# Reshaping a nanobody against a PadR domain protein

The target was the transcription regulator PadR N-terminal domain-containing protein from Actinomycetes.

Target sequence: MTGPTRAVLHVFLSADDVDHYGLAIGAATRLPSGTVHPILARLEGLDWLSSRWEDVDPADAGRPRRRLYRLTESGRTQARAAVAAADERRARLARRPALTPVQP

Starting nanobody, numbered sequentially along the chain: EVQLVESGGGVVQPGGSLRLSCAASGFTFSNHAMYWYRQAAGIERELIARILDASSIYYVDSVKGRFTISRDNSENTMYLQMNSLRAEDTGLYYCAALLRDPSSGRVRLYWGQGTLVTVSS

This is the structural model for those sequences.
């Protein structure tokens, strides 16, 4: 799991059971749209996310409809496991001494 | 520096109303989802409302029809209008924003200090 993917999953896990959209995810993670959208597409392809168009009239909202994403039931379980594994790996690396310098 | 400052809490009778405010600074307010949580004594904080914009709002079932979340992006302020208050609404009400922590790289909720709402007869 990459750092950007972990950050995107943190958005969904921190405010679960609500919809998110790309611009707000980008703002929360400080990732560019070119990074966020491929991650969302990949997670949707894994059935970790589902998406829908928001139920608004664009004329009333004064803007185009947004694509809204949320965790699937399977995605919630998988995302929690994947983030926990990534956090454990990161914690182990942070505790690891420099046992193999540039030239042992 | 991220700051979230809640205000408007107080003591009211059942059936009464309060309006909470959250003044935000230190980030670009207009494109961030903003959240209201509440915490009763001995219970975990619960999400009660979230706003993206006026067309994209979430409420937990226990407050639907009684609470109204709104925001004024020109004032960097979010509001919670609470009507028909009940004893079970008593608690500490927090404003929150979901932001990246530059020191850790984690996305997390940033919290205000909370404003106390007491509904008592």

All structures and binding outcomes here were predicted by computation rather than measured.

## 1. Leu99→Pro/Arg100→Asn/Ser104→Tyr

In the binder's CDR3 loop, Leu99 grazed target Ala28, Arg100 hydrogen-bonded backbone to backbone with Ala28 and lay against Arg30, and Ser104's backbone bonded to target Arg90.

The computed verdict was a loss, with no reliable binding pose. Proline may have distorted the loop, though any of the three could have been responsible.

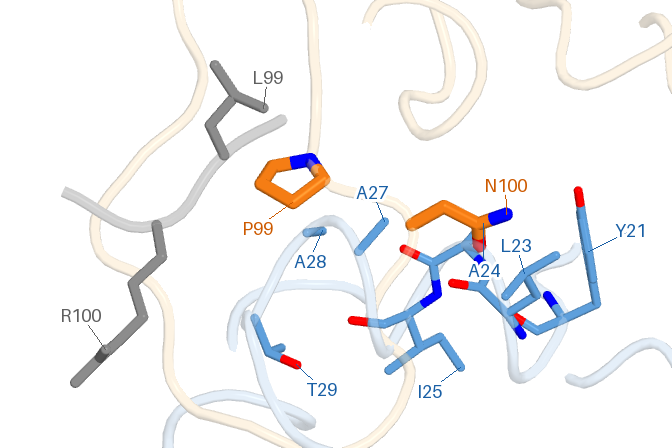
Arg100→Asn/Leu99→Pro overlaid on the parent pose, with old side chains gray, new ones orange and target residues, including Ala27, Ala28 and Thr29, blue. Each close-up shows one of several predicted models, with close polar atoms joined by dashes; the text goes by what most predictions agree on, which may be fewer bonds.

## 2. Leu99→Lys/Val107→Tyr/Leu109→Tyr

Binder Val107 nestled among target Ala7, His10, Val11, Ala28 and Thr29, while its CDR3 neighbors Leu99 and Leu109 brushed target Ala28 and Ser14, respectively.

In the model, these substitutions made the binder less sticky, and its placement became uncertain. Tyrosine was plausibly too bulky for valine's niche.

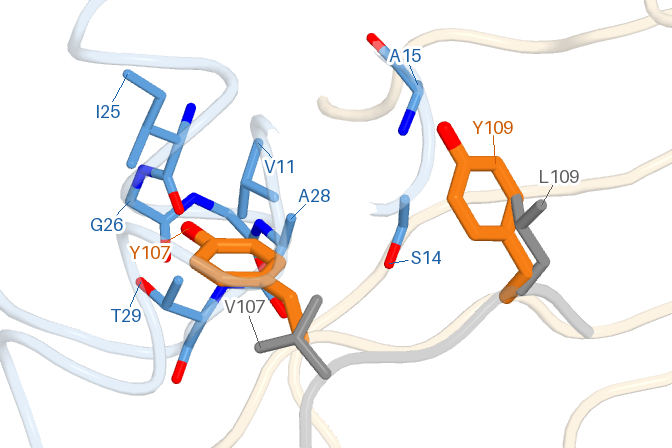
Val107→Tyr/Leu109→Tyr overlaid on the parent pose, near target Val11, Ser14, Ala28 and Thr29.

## 3. Arg50→His

In CDR2, Arg50 rested on target Val18 and hydrogen-bonded to the backbone of Asp19.

After this substitution, the nanobody was predicted to bind more loosely, and no clear pose emerged. In this parent sequence, the shorter histidine may have given up the hydrogen bond without compensation.

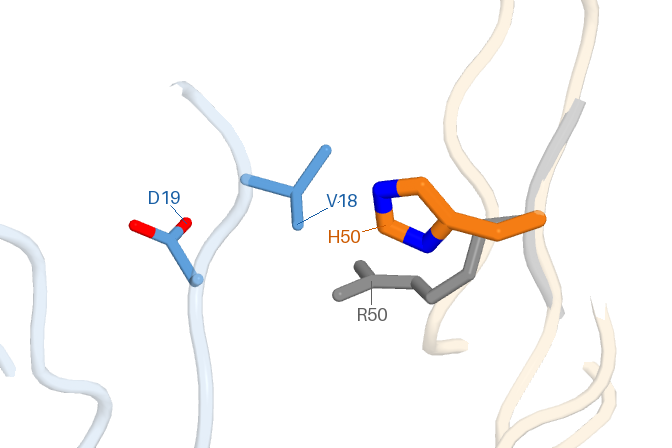
Arg50→His overlaid on the parent pose, beside target Val18 and Asp19.

## 4. His32→Asn/Ala33→Val

In CDR1, His32 leaned on target Ala27 and hydrogen-bonded to its backbone. Binder Ala33 had no consistent partner.

The verdict was a predicted gain, and this variant became the parent sequence. Asn32 only skimmed target Ala27 and Ala28, and Val33 target Tyr21 and Ala24. Binder Arg50 lost its bond to target Asp19, and Tyr58 its packing against target Val18. Valine may have added useful nonpolar surface, but the contacts did not readily explain the gain.

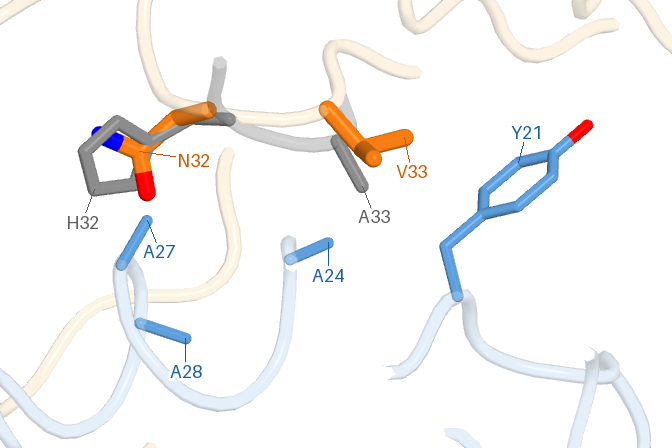
His32→Asn/Ala33→Val with target Tyr21, Ala24, Ala27 and Ala28.

## 5. Leu52→His/Gly105→Asn/Val107→Ser

CDR2's Leu52 sat against target Tyr21, Leu23 and Arg66. In CDR3, Gly105 grazed target Arg6, and Val107 fitted against target Ala7, His10, Val11 and Thr29.

These changes left the modeled binder far less sticky, without a dependable pose. Turning two packed hydrophobic side chains polar was a likely cause.

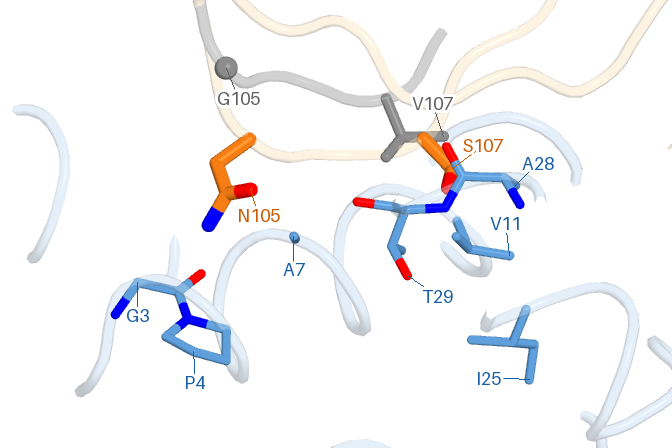
Val107→Ser/Gly105→Asn superimposed on the parent pose, near target Pro4, Ala7, Val11 and Thr29.

## 6. Val33→Ala/Tyr35→Glu/Leu109→Ile

All three binder residues made glancing contacts: Val33 with target Tyr21 and Ala24, CDR1's Tyr35 with His20, and Leu109 with Ser14.

Afterward, binding was expected to be much looser, and the pose was uncertain. Such light contacts hardly explained this, though glutamate may have been unwelcome near target Asp17 and Asp19.

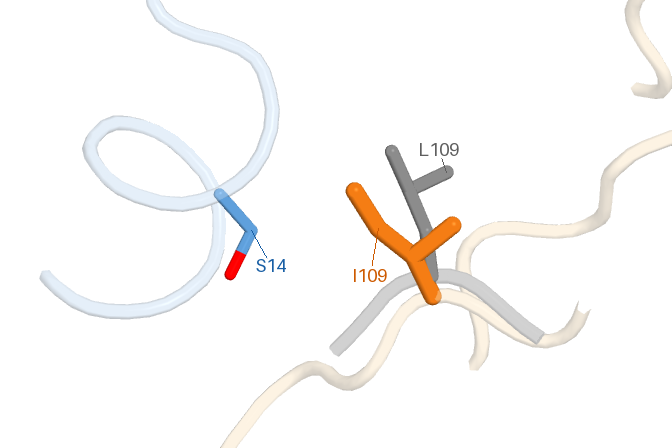
Leu109→Ile superimposed on the parent pose, beside target Ser14.

## 7. Asn32→Gln/Ser55→Gly/Arg100→Leu

Binder Asn32 brushed target Ala27 and Ala28, and CDR2's Ser55 hydrogen-bonded to target Arg63 through both backbone and side chain. Binder Arg100 held the backbone of target Ala28 and lay against Thr29.

The prediction came back as a loss, with no trustworthy pose. Removing serine's hydroxyl may have contributed, but this variant did not isolate it.

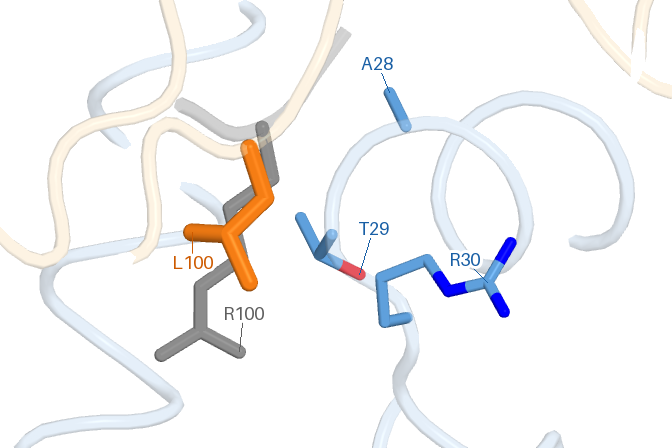
Arg100→Leu with target Ala28, Thr29 and Arg30.

## 8. Ser56→Val/Ile57→Tyr

In CDR2, Ser56 rested on target Tyr21 and hydrogen-bonded to Arg63 and Arg66. Binder Ile57 just reached target Tyr21.

The pair rendered the binder far less sticky in the model, which could not place it reliably. A branched valine might have crowded the target, as might the larger tyrosine.

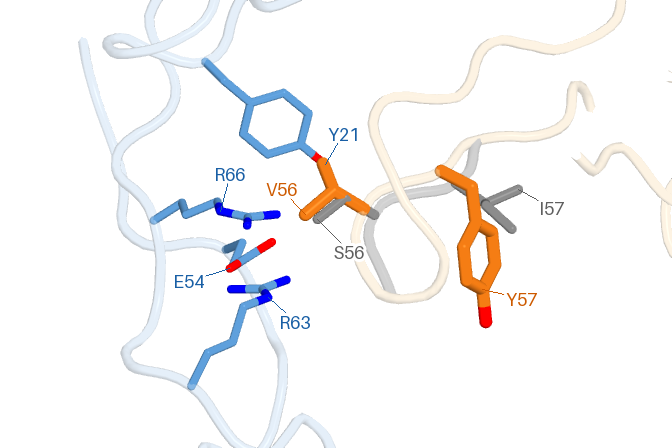
Ser56→Val/Ile57→Tyr overlaid on the parent pose, near target Tyr21, Arg63 and Arg66.

## 9. Arg50→His/Ser56→Gly/Arg108→Pro

Binder Arg50 now only skimmed target Val18, Asp19 and Tyr21. Ser56 engaged target Tyr21, Arg63 and Arg66, and CDR3's Arg108 grazed target Ser14.

After these substitutions, the nanobody was predicted to bind much more tightly, and it became the parent sequence. His50 settled against target Val18, while Gly56 kept only faint contact with target Tyr21 and Arg66, and Pro108 with target Ser14.

Elsewhere, binder Val33 gained packing against target Ala24, Tyr35 met target Val18, and framework Tyr37 hydrogen-bonded to target Asp17. Binder Asp53 lost its salt bridge to target Arg66, and Val107 lost its backbone bond to target His10 and its packing against Thr29.

Glycine may have let the binder reseat while proline stiffened CDR3. Arg50→His alone had hurt the starting design, so either its effect depended on context or its companions outweighed it.

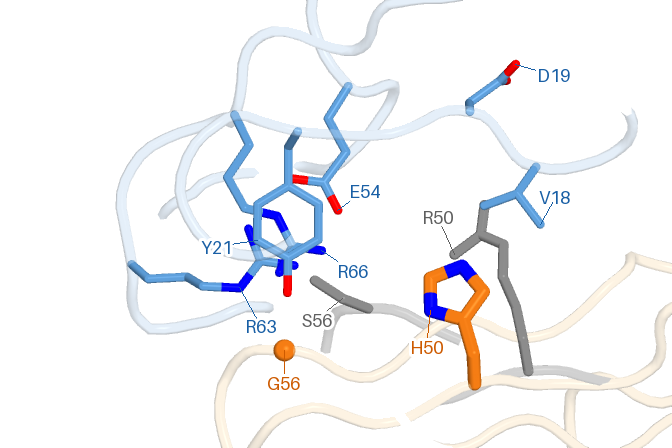
Arg50→His/Ser56→Gly with target Val18, Asp19, Tyr21, Arg63 and Arg66.

## 10. Asn32→His/Pro108→Arg

Both substitutions restored starting residues. Binder Asn32 lightly touched target Ala27 and Arg30, as Pro108 did target Ser14.

The computed verdict was a large loss, with no settled pose. One or both positions may have mattered more for loop shape than for direct contact.

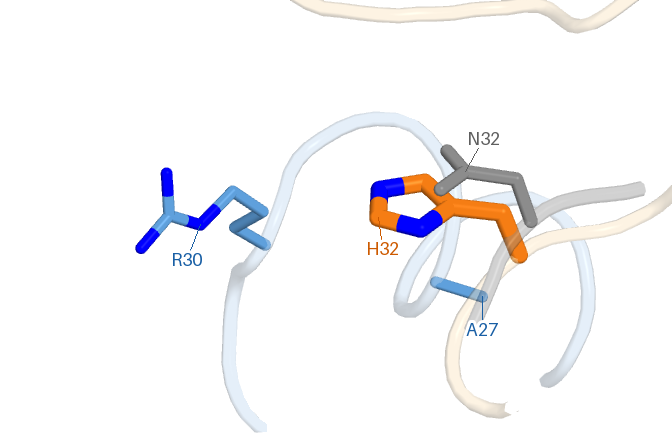
Asn32→His with target Ala27 and Arg30.

## 11. Ser55→Gly/Pro108→Arg

Binder Ser55 bonded through its backbone to target Arg63, while Pro108 brushed target Ser14.

This combination made the modeled binder far less sticky and its position unclear. A second setback involving Pro108→Arg suggested that proline's rigidity mattered, although Ser55→Gly had also appeared in a losing variant.

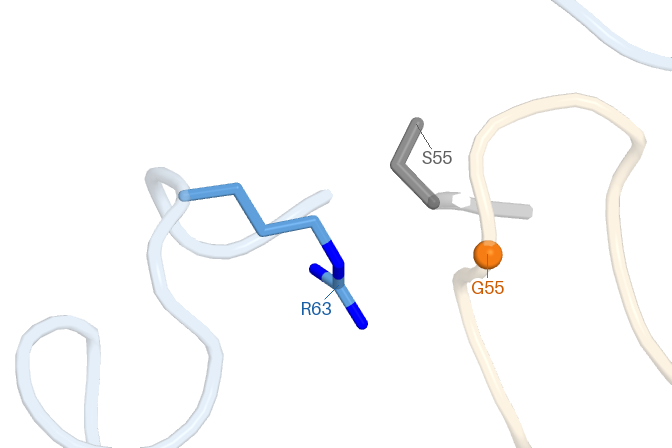
Ser55→Gly beside target Arg63.

## 12. Asn32→Glu/Val107→Thr

Binder Asn32 skimmed target Ala27 and Arg30. Val107 sat among target Ala7, His10, Val11 and Ala28, its backbone bonded to Ser14.

Afterward, much looser binding was predicted, without a reliable pose. Threonine nearly matches valine's shape, so its hydroxyl may have suited this largely nonpolar niche poorly. The glutamate could also have been responsible.

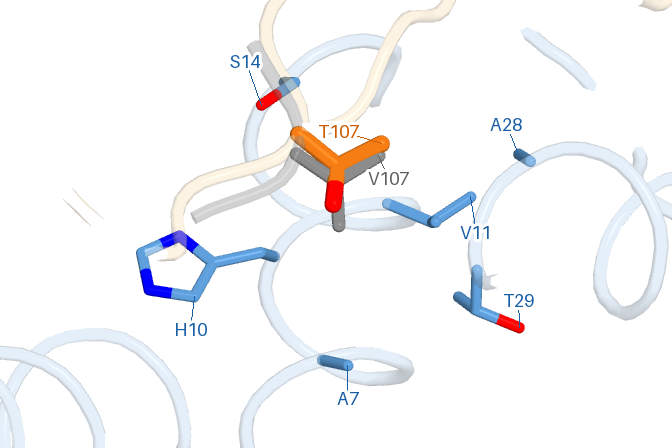
Val107→Thr with target Ala7, His10, Val11, Ser14 and Ala28.

## 13. Tyr35→Met/Arg106→Tyr

Binder Tyr35 lay against target Val18. CDR3's Arg106 rested on target His10 and formed a salt bridge with Asp87, but sat near the target's like-charged Arg6.

The verdict was a large predicted loss. Tyr106 packed against target Arg6, His10 and Asp87, hydrogen-bonding to the last, while Met35 merely grazed target Ala15 and His20. CDR2 gained contacts with target Tyr21 and Ala27, but binder Tyr37 lost packing against target Asp17, and Pro102 its backbone bond to target Arg90. The new contacts apparently could not replace those surrendered, including the salt bridge and Tyr35's packing.

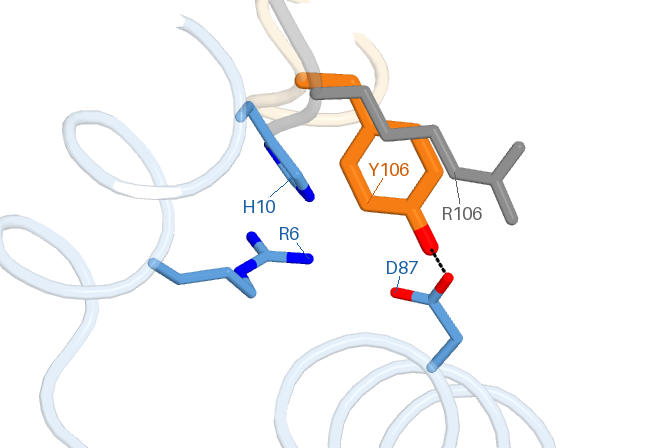
Arg106→Tyr with target Arg6, His10 and Asp87.

## 14. Val33→Glu/Leu52→Phe/Ser104→Thr

Binder Val33 and Leu52 pressed against target Ala24 and Leu23, respectively. Ser104's backbone bonded to target Arg6 and Arg90.

In the model, the trio left the binder far less sticky, with no convincing pose. Added charge or bulk against this nonpolar stretch of helix could explain it.

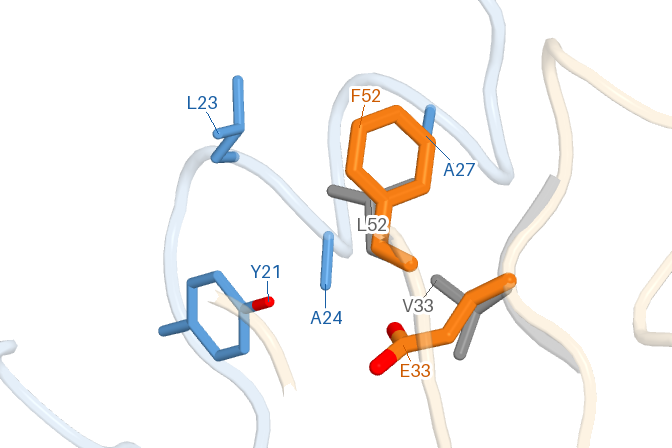
Leu52→Phe/Val33→Glu overlaid on the parent pose, near target Tyr21, Leu23, Ala24 and Ala27.

## 15. Arg100→Leu

Binder Arg100 paired its backbone with that of target Ala28 and leaned on Thr29.

After this substitution, the nanobody was predicted to bind more tightly, and it became the parent sequence. Leu100 kept both contacts and added packing against target Arg30. Leucine probably suited that arginine's hydrocarbon stem while removing a positive charge beside it. This pointed to the other substitutions as the trouble in variant 7, although its parent differed.

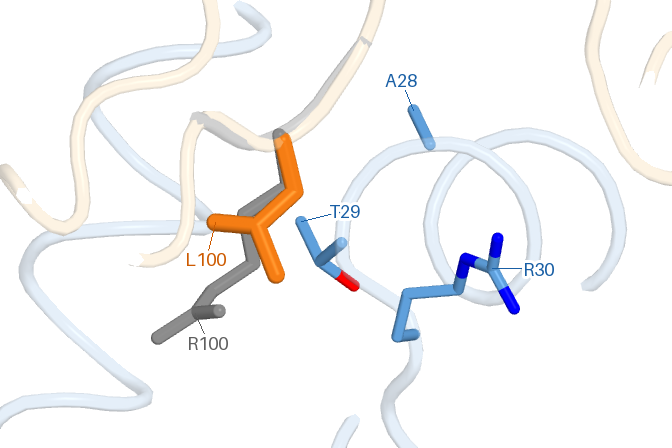
Arg100→Leu beside target Ala28, Thr29 and Arg30.

## 16. Tyr35→Ile/Gly105→Gln/Val107→Phe

Binder Tyr35 rested on target Val18, Gly105 skimmed target Arg6, Ala7, His10 and Arg90, and Val107 filled its niche by target Val11 and Ala28.

The computed verdict was a large loss, and the pose was uncertain. Larger side chains may have crowded CDR3 against the target helices, and losing the tyrosine ring may have added to the cost.

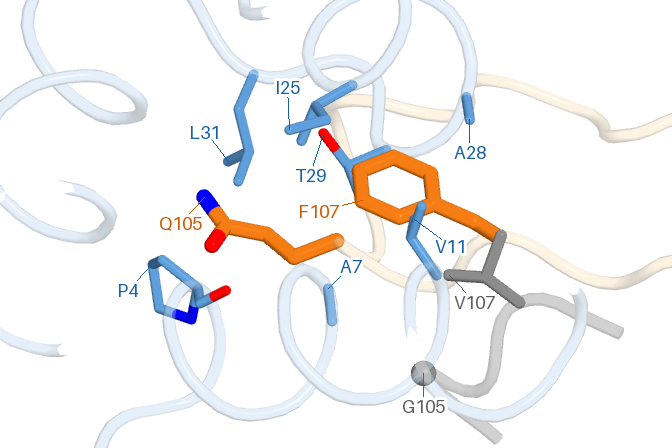
Val107→Phe/Gly105→Gln superimposed on the parent pose, near target Pro4, Ala7, Val11 and Ala28.

## What the predictions favor

The best design was variant 15, carrying His32→Asn/Ala33→Val/Arg50→His/Ser56→Gly/Arg100→Leu/Arg108→Pro. It was predicted to bind far better than the start, with a confidently modeled interface.

Final sequence: EVQLVESGGGVVQPGGSLRLSCAASGFTFSNNVMYWYRQAAGIERELIAHILDASGIYYVDSVKGRFTISRDNSENTMYLQMNSLRAEDTGLYYCAALLLDPSSGRVPLYWGQGTLVTVSS

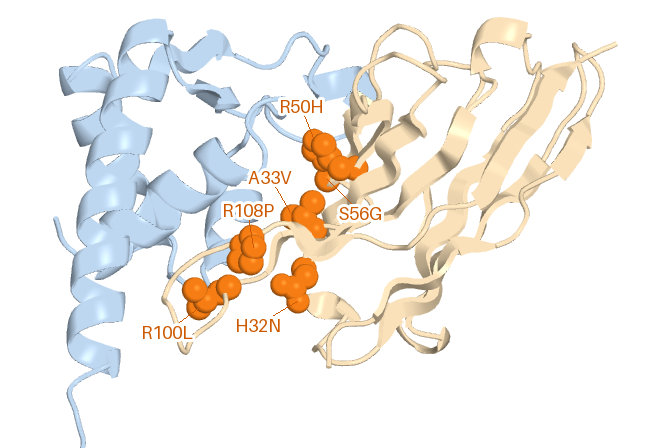
The final complex, with the target pale blue, the binder pale orange and side chains that differ from the start as orange spheres.

The predictions favor modestly sized hydrophobic side chains against the target's helices: binder Val107 among Ala7, His10, Val11 and Ala28, Val33 on Ala24, Leu52 on Leu23, and Leu98 on Ala28. Binder Leu100, against target Thr29 and Arg30, was the only gain traced to a single substitution.

At the target's Asp17–Val18 loop, they favor the rings of binder Tyr35, Tyr37 and His50, alongside framework Leu47. Target arginines are met mainly by binder backbone: Arg63 and Arg66 by Ser55, Arg90 by residues 102–104, and Arg6 by Ser104. The binder's Asn32, small Gly56, rigid Pro108 and Arg106 also appear worth keeping, though none was tested alone.

The predictions disfavor bulky or polar replacements at binder positions 52 and 107, glutamate in CDR1, and loss of the Tyr35 ring, with each caution inferred from variants that carried several substitutions.